The surface this binder covers combines a helix, a neighboring strand and nearby loops, with hydrophobic side chains in the middle and charged ones around them. It belongs to a Lactobacillales SAM-dependent methyltransferase related to tRNA (uracil-5-)-methyltransferase.

Target sequence: MDISGDEDLIDAYCGVGTIGFAFAKKVKSVRGMDIIPEAIEDAKANAKRMGLSNTHYEAGKAEEIIPKWYQEGYRADALVVDPPRTGLDEKLLKTILDYKPAKMVYVSCNVSTLARDLVELSKAYKVEYIQSVDMFPHTARTEAVVKLSKK

Starting minibinder, 63 residues: GLRIIIIVYYDKKEGEYKASIAEYDEDDTKNYKTYEVTYEEFEKIKKEKPEYATVYYMNPINQ

Structure prediction before any mutation:
Amino acid sequence: MDISGDEDLIDAYCGVGTIGFAFAKKVKSVRGMDIIPEAIEDAKANAKRMGLSNTHYEAGKAEEIIPKWYQEGYRADALVVDPPRTGLDEKLLKTILDYKPAKMVYVSCNVSTLARDLVELSKAYKVEYIQSVDMFPHTARTEAVVKLSKK
Amino acid sequence: GLRIIIIVYYDKKEGEYKASIAEYDEDDTKNYKTYEVTYEEFEKIKKEKPEYATVYYMNPINQ
């Protein structure tokens, strides 16, 4: 993973924050958002429990919060997404293509919707690699981590 | 022009390698279709349409 201690990271639709926490000690800061307020409260509690001081969470829609953060001067160097089996939300995808963070990490649970999302992401991004993740070897699900960089 | 994105992966459920394909119009990316093929079918597509295809192999993460 090409993330340094000088980078700011956005964890889009972060849920309770799990993905962002994996990066938090390696980056300058993590900001997460999710539409579900209860998930955001859990993310804040989890970050506190883990002793993280470089995290920030807001409840709301990515297409509203990401532009707001950019206007405030928080211009993420990396964006992490972990979409459901149906793939990236269309409004989040448009926001990504409009604001073009320098790097993306796409955590996929569905290779078919990943391929579809890459059709659009390829307009602005180059795929650096795709790696399988075998977190639960007894499951039949294919999970992948995709690293993308802006062209 | 026609572009093809191919992701080759190991299907743990079926116990075999497969490929997920997105065919699309580079000039109109909303004009796409997606489907899955066997590894044998993927190799035929790659051989027949190499200049239109971008192939990604899903690599295992070292443990």
């Amino acid at each position: 993973m090409d993330i340094s201690g000088d980078e700011d990271l956005i964890d889009a639709y972060c849920g309770v924050g799990t993905i962002g926490f994996a990066f938090a000690k390696k980056v300058k800061s993590v900001r997460g958002m999710d539409i579900i307020p209860e998930a955001i409260e859990d993310a804040k509690a989890n970050a506190k429990r883990m002793g993280l001081s470089n995290t920030h969470y807001e409840a709301g829609k990515a297409e509203e919060i990401i532009p707001k953060w950019y206007q405030e001067g928080y211009r993420a160097d990396a964006l992490v997404v972990d979409p459901p089996r149906t793939g990236l939300d269309e409004k989040l995808l448009k926001t990504i293509l409009d604001y073009k963070p320098a790097k993306m990490v796409y955590v996929s649970c569905n290779v078919s919707t990943l391929a579809r999302d890459l059709v659009e992401l390829s307009k602005a991004y180059k795929v650096e690699y795709i790696q399988s993740v075998d977190m639960f070897p007894h499951t039949a699900r294919t999970e992948a981590v995709v690293k993308l960089s802006k062209k | 022009g026609l572009r093809i994105i191919i992701i080759v992966y190991y299907d743990k459920k079926e116990g075999e390698y497969k490929a997920s394909i997105a065919e699309y119009d580079e000039d109109d990316t909303k004009n796409y279709k997606t489907y899955e093929v066997t590894y044998e079918e993927f190799e035929k597509i790659k051989k027949e349409k190499p200049e239109y295809a971008t192939v990604y192999y899903m690599n295992p993460i070292n443990q």

Every structure and binding effect described here comes from prediction rather than measurement.

Initially, the binder's strands lay I5, I7 and Y56 across a patch formed by target V111, L114, A115, L118, V119, V127 and I130. In a binder loop, M58 nestles alongside, while N59 pairs its backbone with target I130 and S132. Each variant edits the baseline, the best binder so far, and is compared with it.

Q: Is the Y56->E + Q63->N variant predicted to be a poorer binder than the baseline?

A: Yes, a far poorer one, with no reliable bound structure. Binder Y56 rests against target L118, V127 and I130, whereas Q63 has no lasting contact. Putting a charge on that hydrophobic patch is the likelier cause, though the edits are not tested separately.

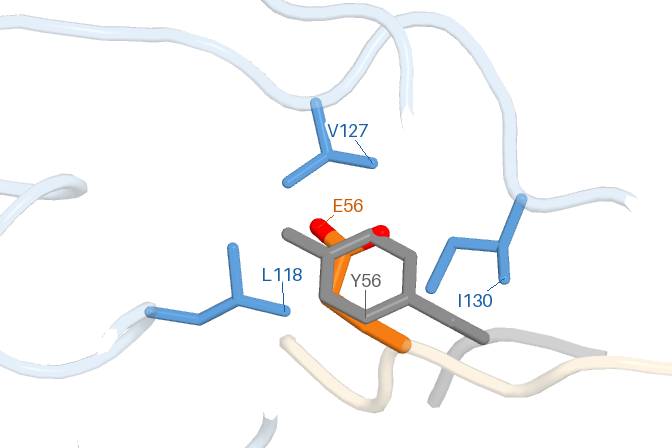
Y56->E beside target L118, V127 and I130, with the old side chain gray, the new one orange and target residues blue. Here and below, any dashes link polar atoms that lie close in one sampled model; only those that persist from model to model count as bonds in the text.

Q: Is K13->R predicted to improve on the baseline?

A: No, the two are roughly equal, so lysine stays. Arginine keeps this loop's charge but gives up contact with target A140, suggesting that the lysine's touch there contributes little.

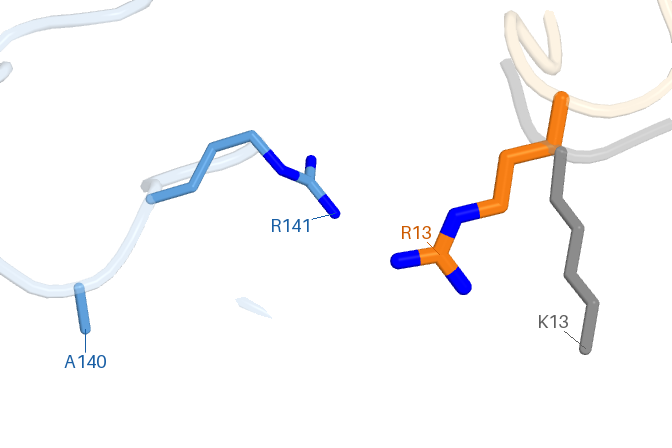
K13->R near target A140 and R141.

Q: Does S20->R make the binder less effective in the prediction?

A: Yes, less effective. On the second strand, arginine touches target V111 and S112 but lacks serine's hydrogen bond to S112. Binder T34 and M58 also lose contacts, although Y24 gains a hydrogen bond to target S122. The bulky side chain may shift the whole interface.

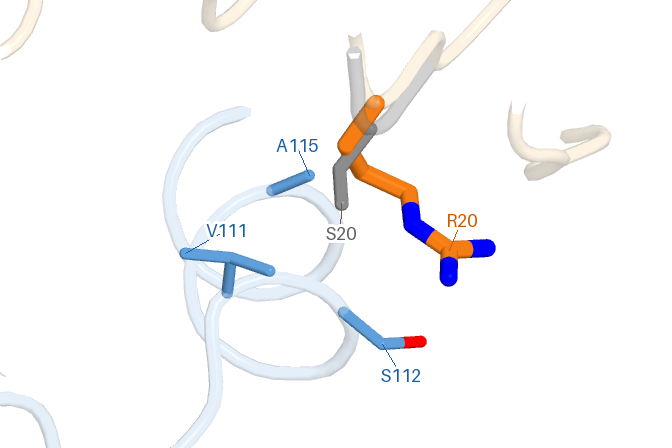
S20->R with target V111, S112 and A115.

Q: Does K12->N + M58->D reduce the predicted affinity?

A: Yes, sharply, and the binder's placement becomes uncertain. The edits remove both the lysine that pairs with target D134 and the methionine nestled among target V111, I130, T142 and A144. Burying aspartate is probably costly, but either edit could contribute.

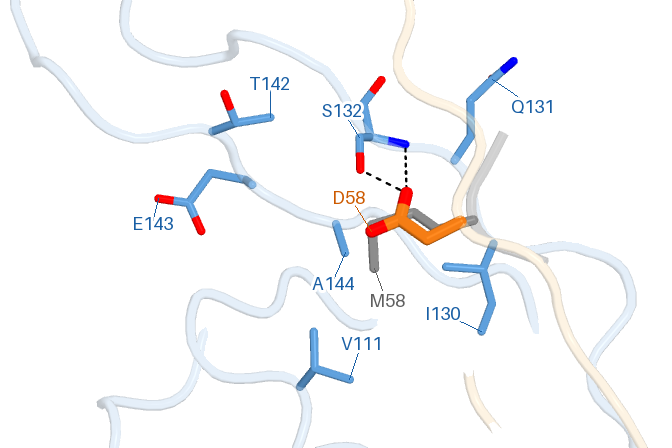
M58->D among target V111, I130, S132, T142 and A144.

Q: Is Y32->R + T34->E + Y56->F bad news for predicted binding?

A: Yes, it is. Binder R32 gains a salt bridge to target E120 but sits near the like charge of target R116, where tyrosine had packed. Binder E34 touches that arginine without forming a salt bridge, and F56 loses target L118. Repulsion and lost packing may outweigh the new pairing.

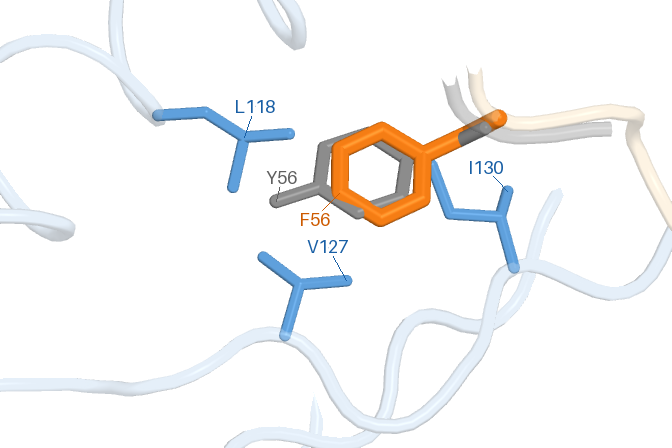
Y56->F beside target L118, V127 and I130.

Q: How does the I5->Q variant bind compared with the baseline?

A: It is predicted to bind far more weakly, and no convincing complex emerges. Binder I5, on the first strand, covers target L118 and V119. A polar amide there would presumably shed water without finding replacement hydrogen bonds.

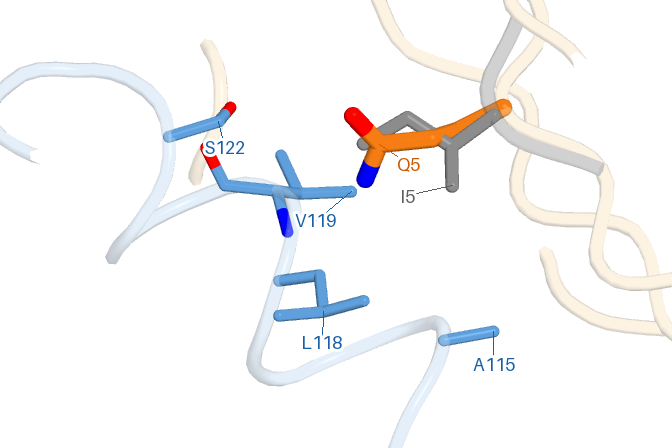
I5->Q facing target A115, L118, V119 and S122.

Q: Is Y56->M + Y57->I expected to give a poorer binder?

A: Yes, a much poorer one, with no dependable docking. On the fourth strand, Y56 lies on the target's hydrophobic patch, while Y57 only grazes target I130. Both replacements are hydrophobic, so the contacts offer no clear explanation.

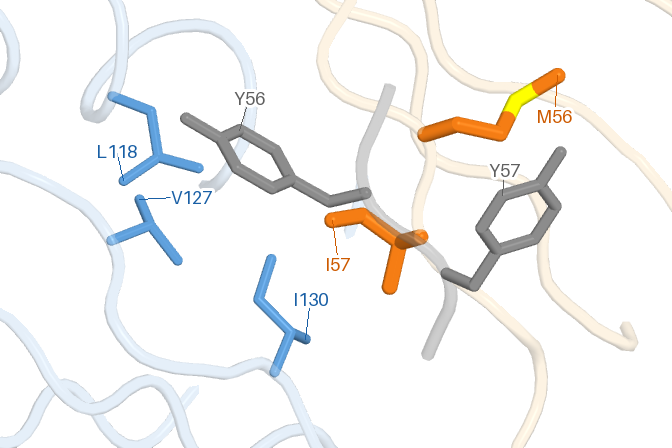
Y56->M + Y57->I near target L118, V127 and I130.

Q: Is I5->W + K12->H a predicted improvement?

A: No, it is a large step backward, leaving the binding arrangement unresolved. Tryptophan may be too large for isoleucine's place against target L118 and V119. Histidine, usually neutral, is also a weaker partner for target D134, and the two effects cannot be separated.

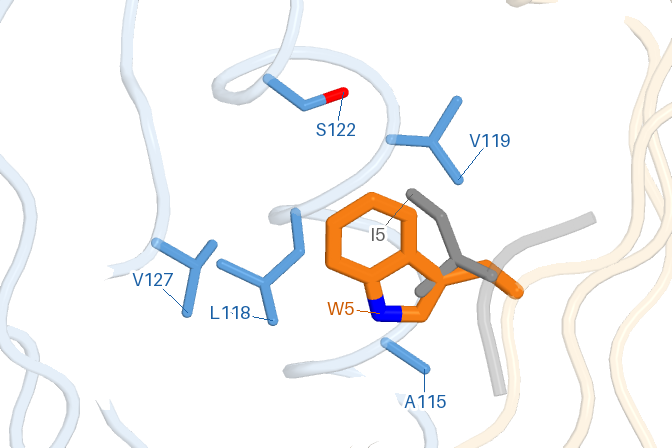
I5->W with target A115, L118, V119, S122 and V127.

Q: Does I5->H + K12->E + A22->L make the binder less effective?

A: Yes, far less in the prediction, which finds no trustworthy complex. Each edit is suspect: histidine brings polarity to target L118 and V119, glutamate puts a like charge by target D134, and leucine may crowd target A115. The starting design remains the baseline.

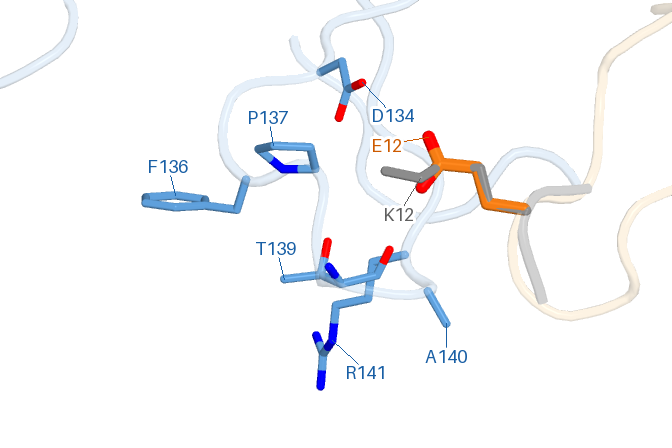
K12->E, overlaid on the earlier design's pose, near target D134, A140 and R141.

Q: Does K13->V + N59->L reduce the predicted affinity?

A: No, it raises it, and both edits enter the baseline. Binder V13 only brushes target A140. L59 preserves the backbone pairing with target I130 and S132, and both it and binder P60 gain backbone hydrogen bonds to target Q131. A better-seated loop may explain the gain, which comes despite binder K12 losing its salt bridge.

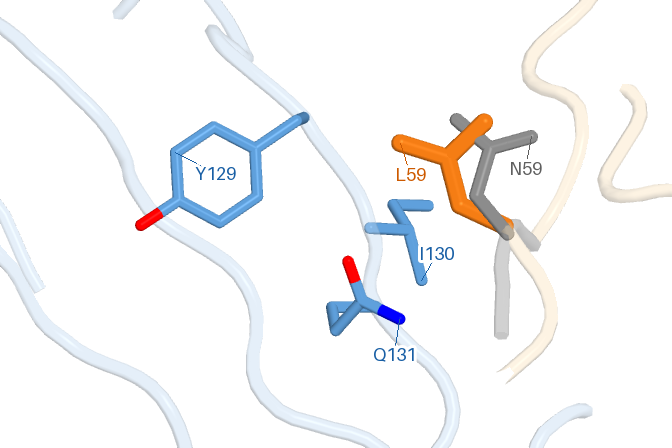
N59->L beside target Y129, I130 and Q131.

Q: Is I7->L + V13->I + A22->V bad news for binding?

A: Yes, predicted binding falls steeply. Binder L7 no longer reaches target I130, while V22 extends to target V119 and I13 meets target A140. Binder K12 recovers its salt bridge, but S20, T34 and M58 each lose packing. Shape in the center seems to matter more than added bonds at the edge.

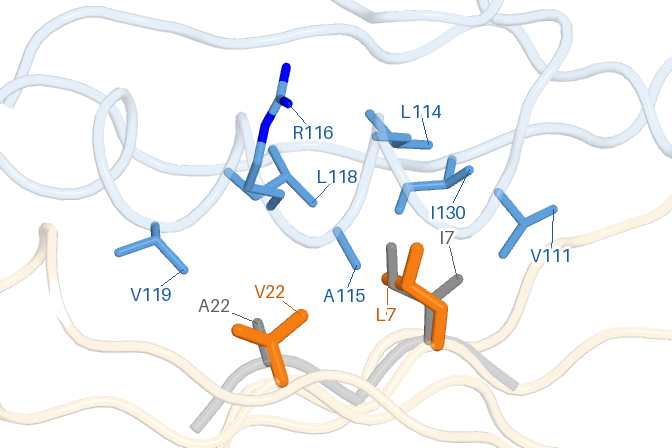
I7->L + A22->V against target V111, L114, A115, V119 and I130.

Q: How does T34->I + M58->L + L59->D compare with the baseline?

A: It is expected to bind more weakly. Binder I34 adds contact with target S112, and L58 loses target V111 while gaining a backbone bond to target S132. Binder D59 bonds to that serine too, but its backbone pairing disappears, as does P60's bond to target Q131. This rearranged loop plausibly accounts for the loss.

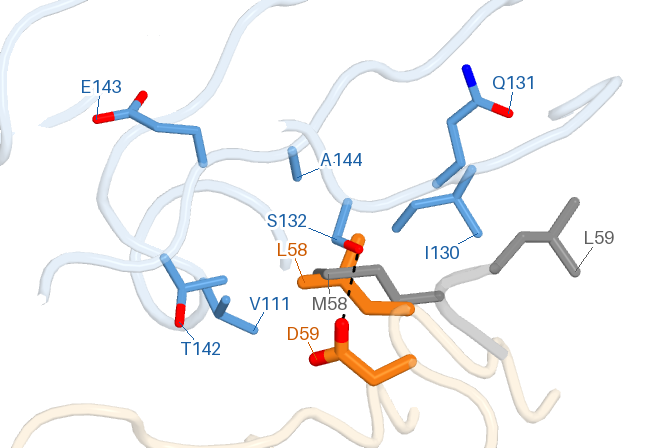
M58->L + L59->D with target V111, I130, Q131 and S132.

Q: Is the D11->W variant predicted to be a poorer binder?

A: Yes, far poorer, and it cannot be placed with confidence. Binder D11 has no stable contact with the target, so lost contacts do not explain this. An effect on the binder's own shape is one possibility.

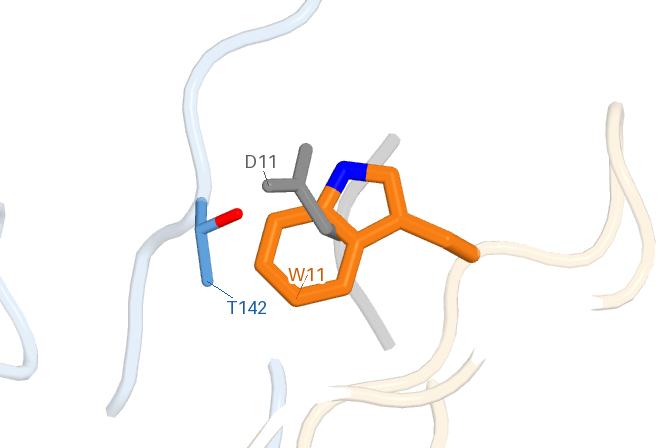
D11->W, overlaid on the earlier design's pose, near target T142.

Q: Is S20->A predicted to improve on the baseline?

A: Yes, and it is carried forward. In the current baseline, serine touches target V111 but no longer has a steady hydrogen bond to target S112. Alanine keeps the packing, and binder E36 now bonds to S112. Removing an underused hydroxyl while staying small probably suits this spot.

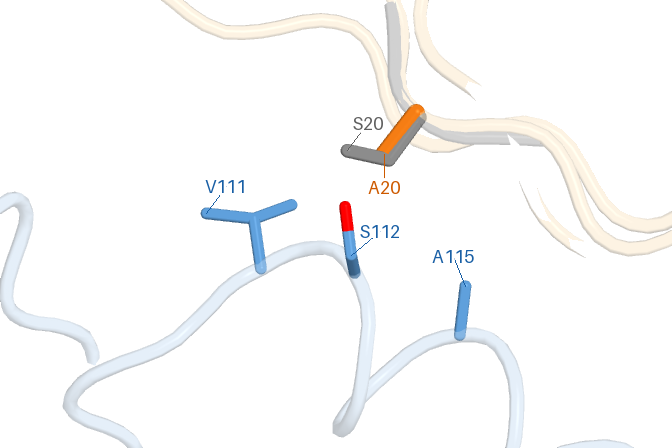
S20->A with target V111, S112 and A115.

Q: Does Y56->K make the binder less effective?

A: Yes, predicted binding is far weaker, with no settled orientation. Lysine replaces the ring lying against target L118, V127 and I130. Together with the glutamate variant, this suggests that the patch resists charge of either sign.

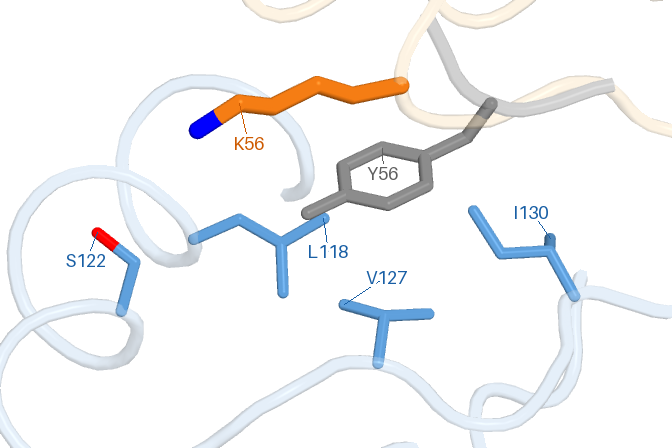
Y56->K near target L118, S122, V127 and I130.

Q: Does Y24->W + I61->Q reduce the computed affinity?

A: Yes, it does. Binder W24 touches target V119 just as tyrosine does. Binder Q61 trades packing against target S132 for a hydrogen bond to the backbone of target D134, while binder K12 and L59 lose hydrogen bonds and T29 loses packing. The new bond apparently cannot repay those losses.

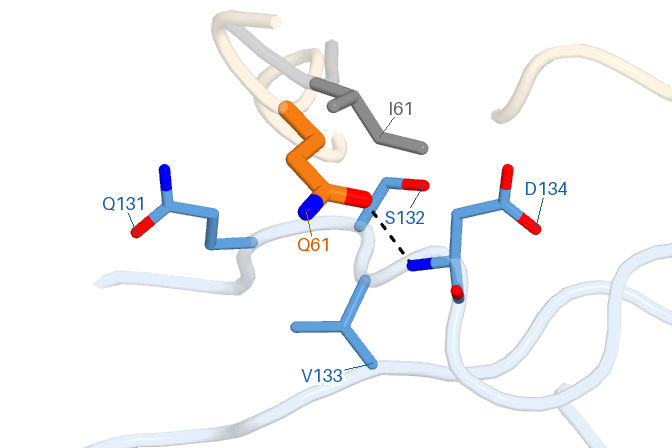
I61->Q along target Q131, S132, V133 and D134.

Q: Is V13->L + Y56->N + L59->R bad news for predicted binding?

A: No, it is good news, and this becomes the baseline. Binder R59 keeps the backbone pairing, adding contact with target Y129 and another bond to target S132. Binder L13 settles against target A140, and K12 again pairs with target D134. Neutral N56 retains target V127 and I130 but loses L118, so it may be helpful or merely tolerated. No single edit can claim the gain.

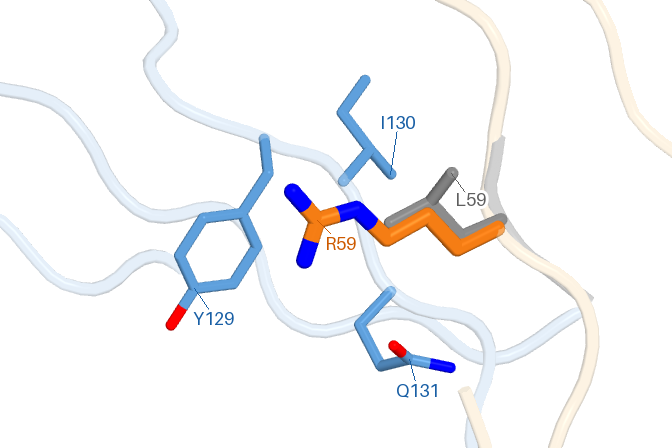
L59->R beside target Y129, I130 and Q131.

That variant is the best overall. It carries K13->L + S20->A + Y56->N + N59->R and is predicted to bind far better than the start.

Final sequence: GLRIIIIVYYDKLEGEYKAAIAEYDEDDTKNYKTYEVTYEEFEKIKKEKPEYATVNYMRPINQ

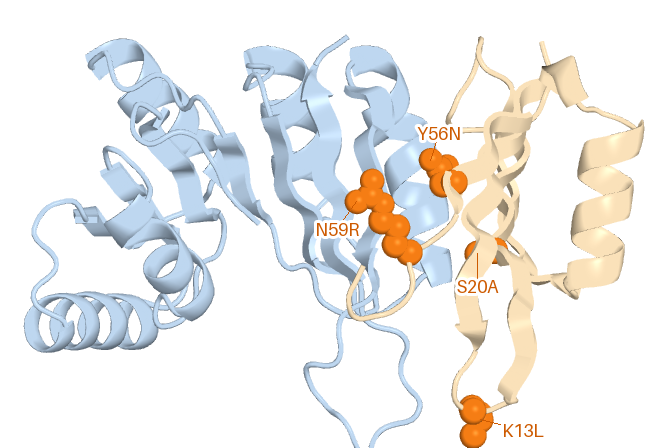
The final complex, with the target pale blue, the binder pale orange and side chains that differ from the start as orange spheres.

What does this target want from a binder? The predictions favor a closely fitted hydrophobic center: binder I5 against target L118 and V119, I7 against target V111, L114, A115 and I130, and M58 against target I130, T142 and A144. Small side chains suit binder positions 20 and 22, facing the helix. Single edits support the preferences at 5 and 20, while the others rest on combined edits.

They also favor backbone pairing between binder position 59 and target I130 and S132, which asparagine, leucine and arginine all preserve. Position 56 need not be aromatic, although neutrality alone does not ensure success. At the edge, the best design places L13 on target A140 and K12 by target D134, but that salt bridge appears dispensable.

The predictions argue against charge at binder position 56, polarity at 5 and bulk at 20. Less directly, they discourage aspartate at 58 or 59, larger residues at 5 or 22, and positive charge beside target R116. Even binder D11, with no steady target contact, is best spared a bulky replacement.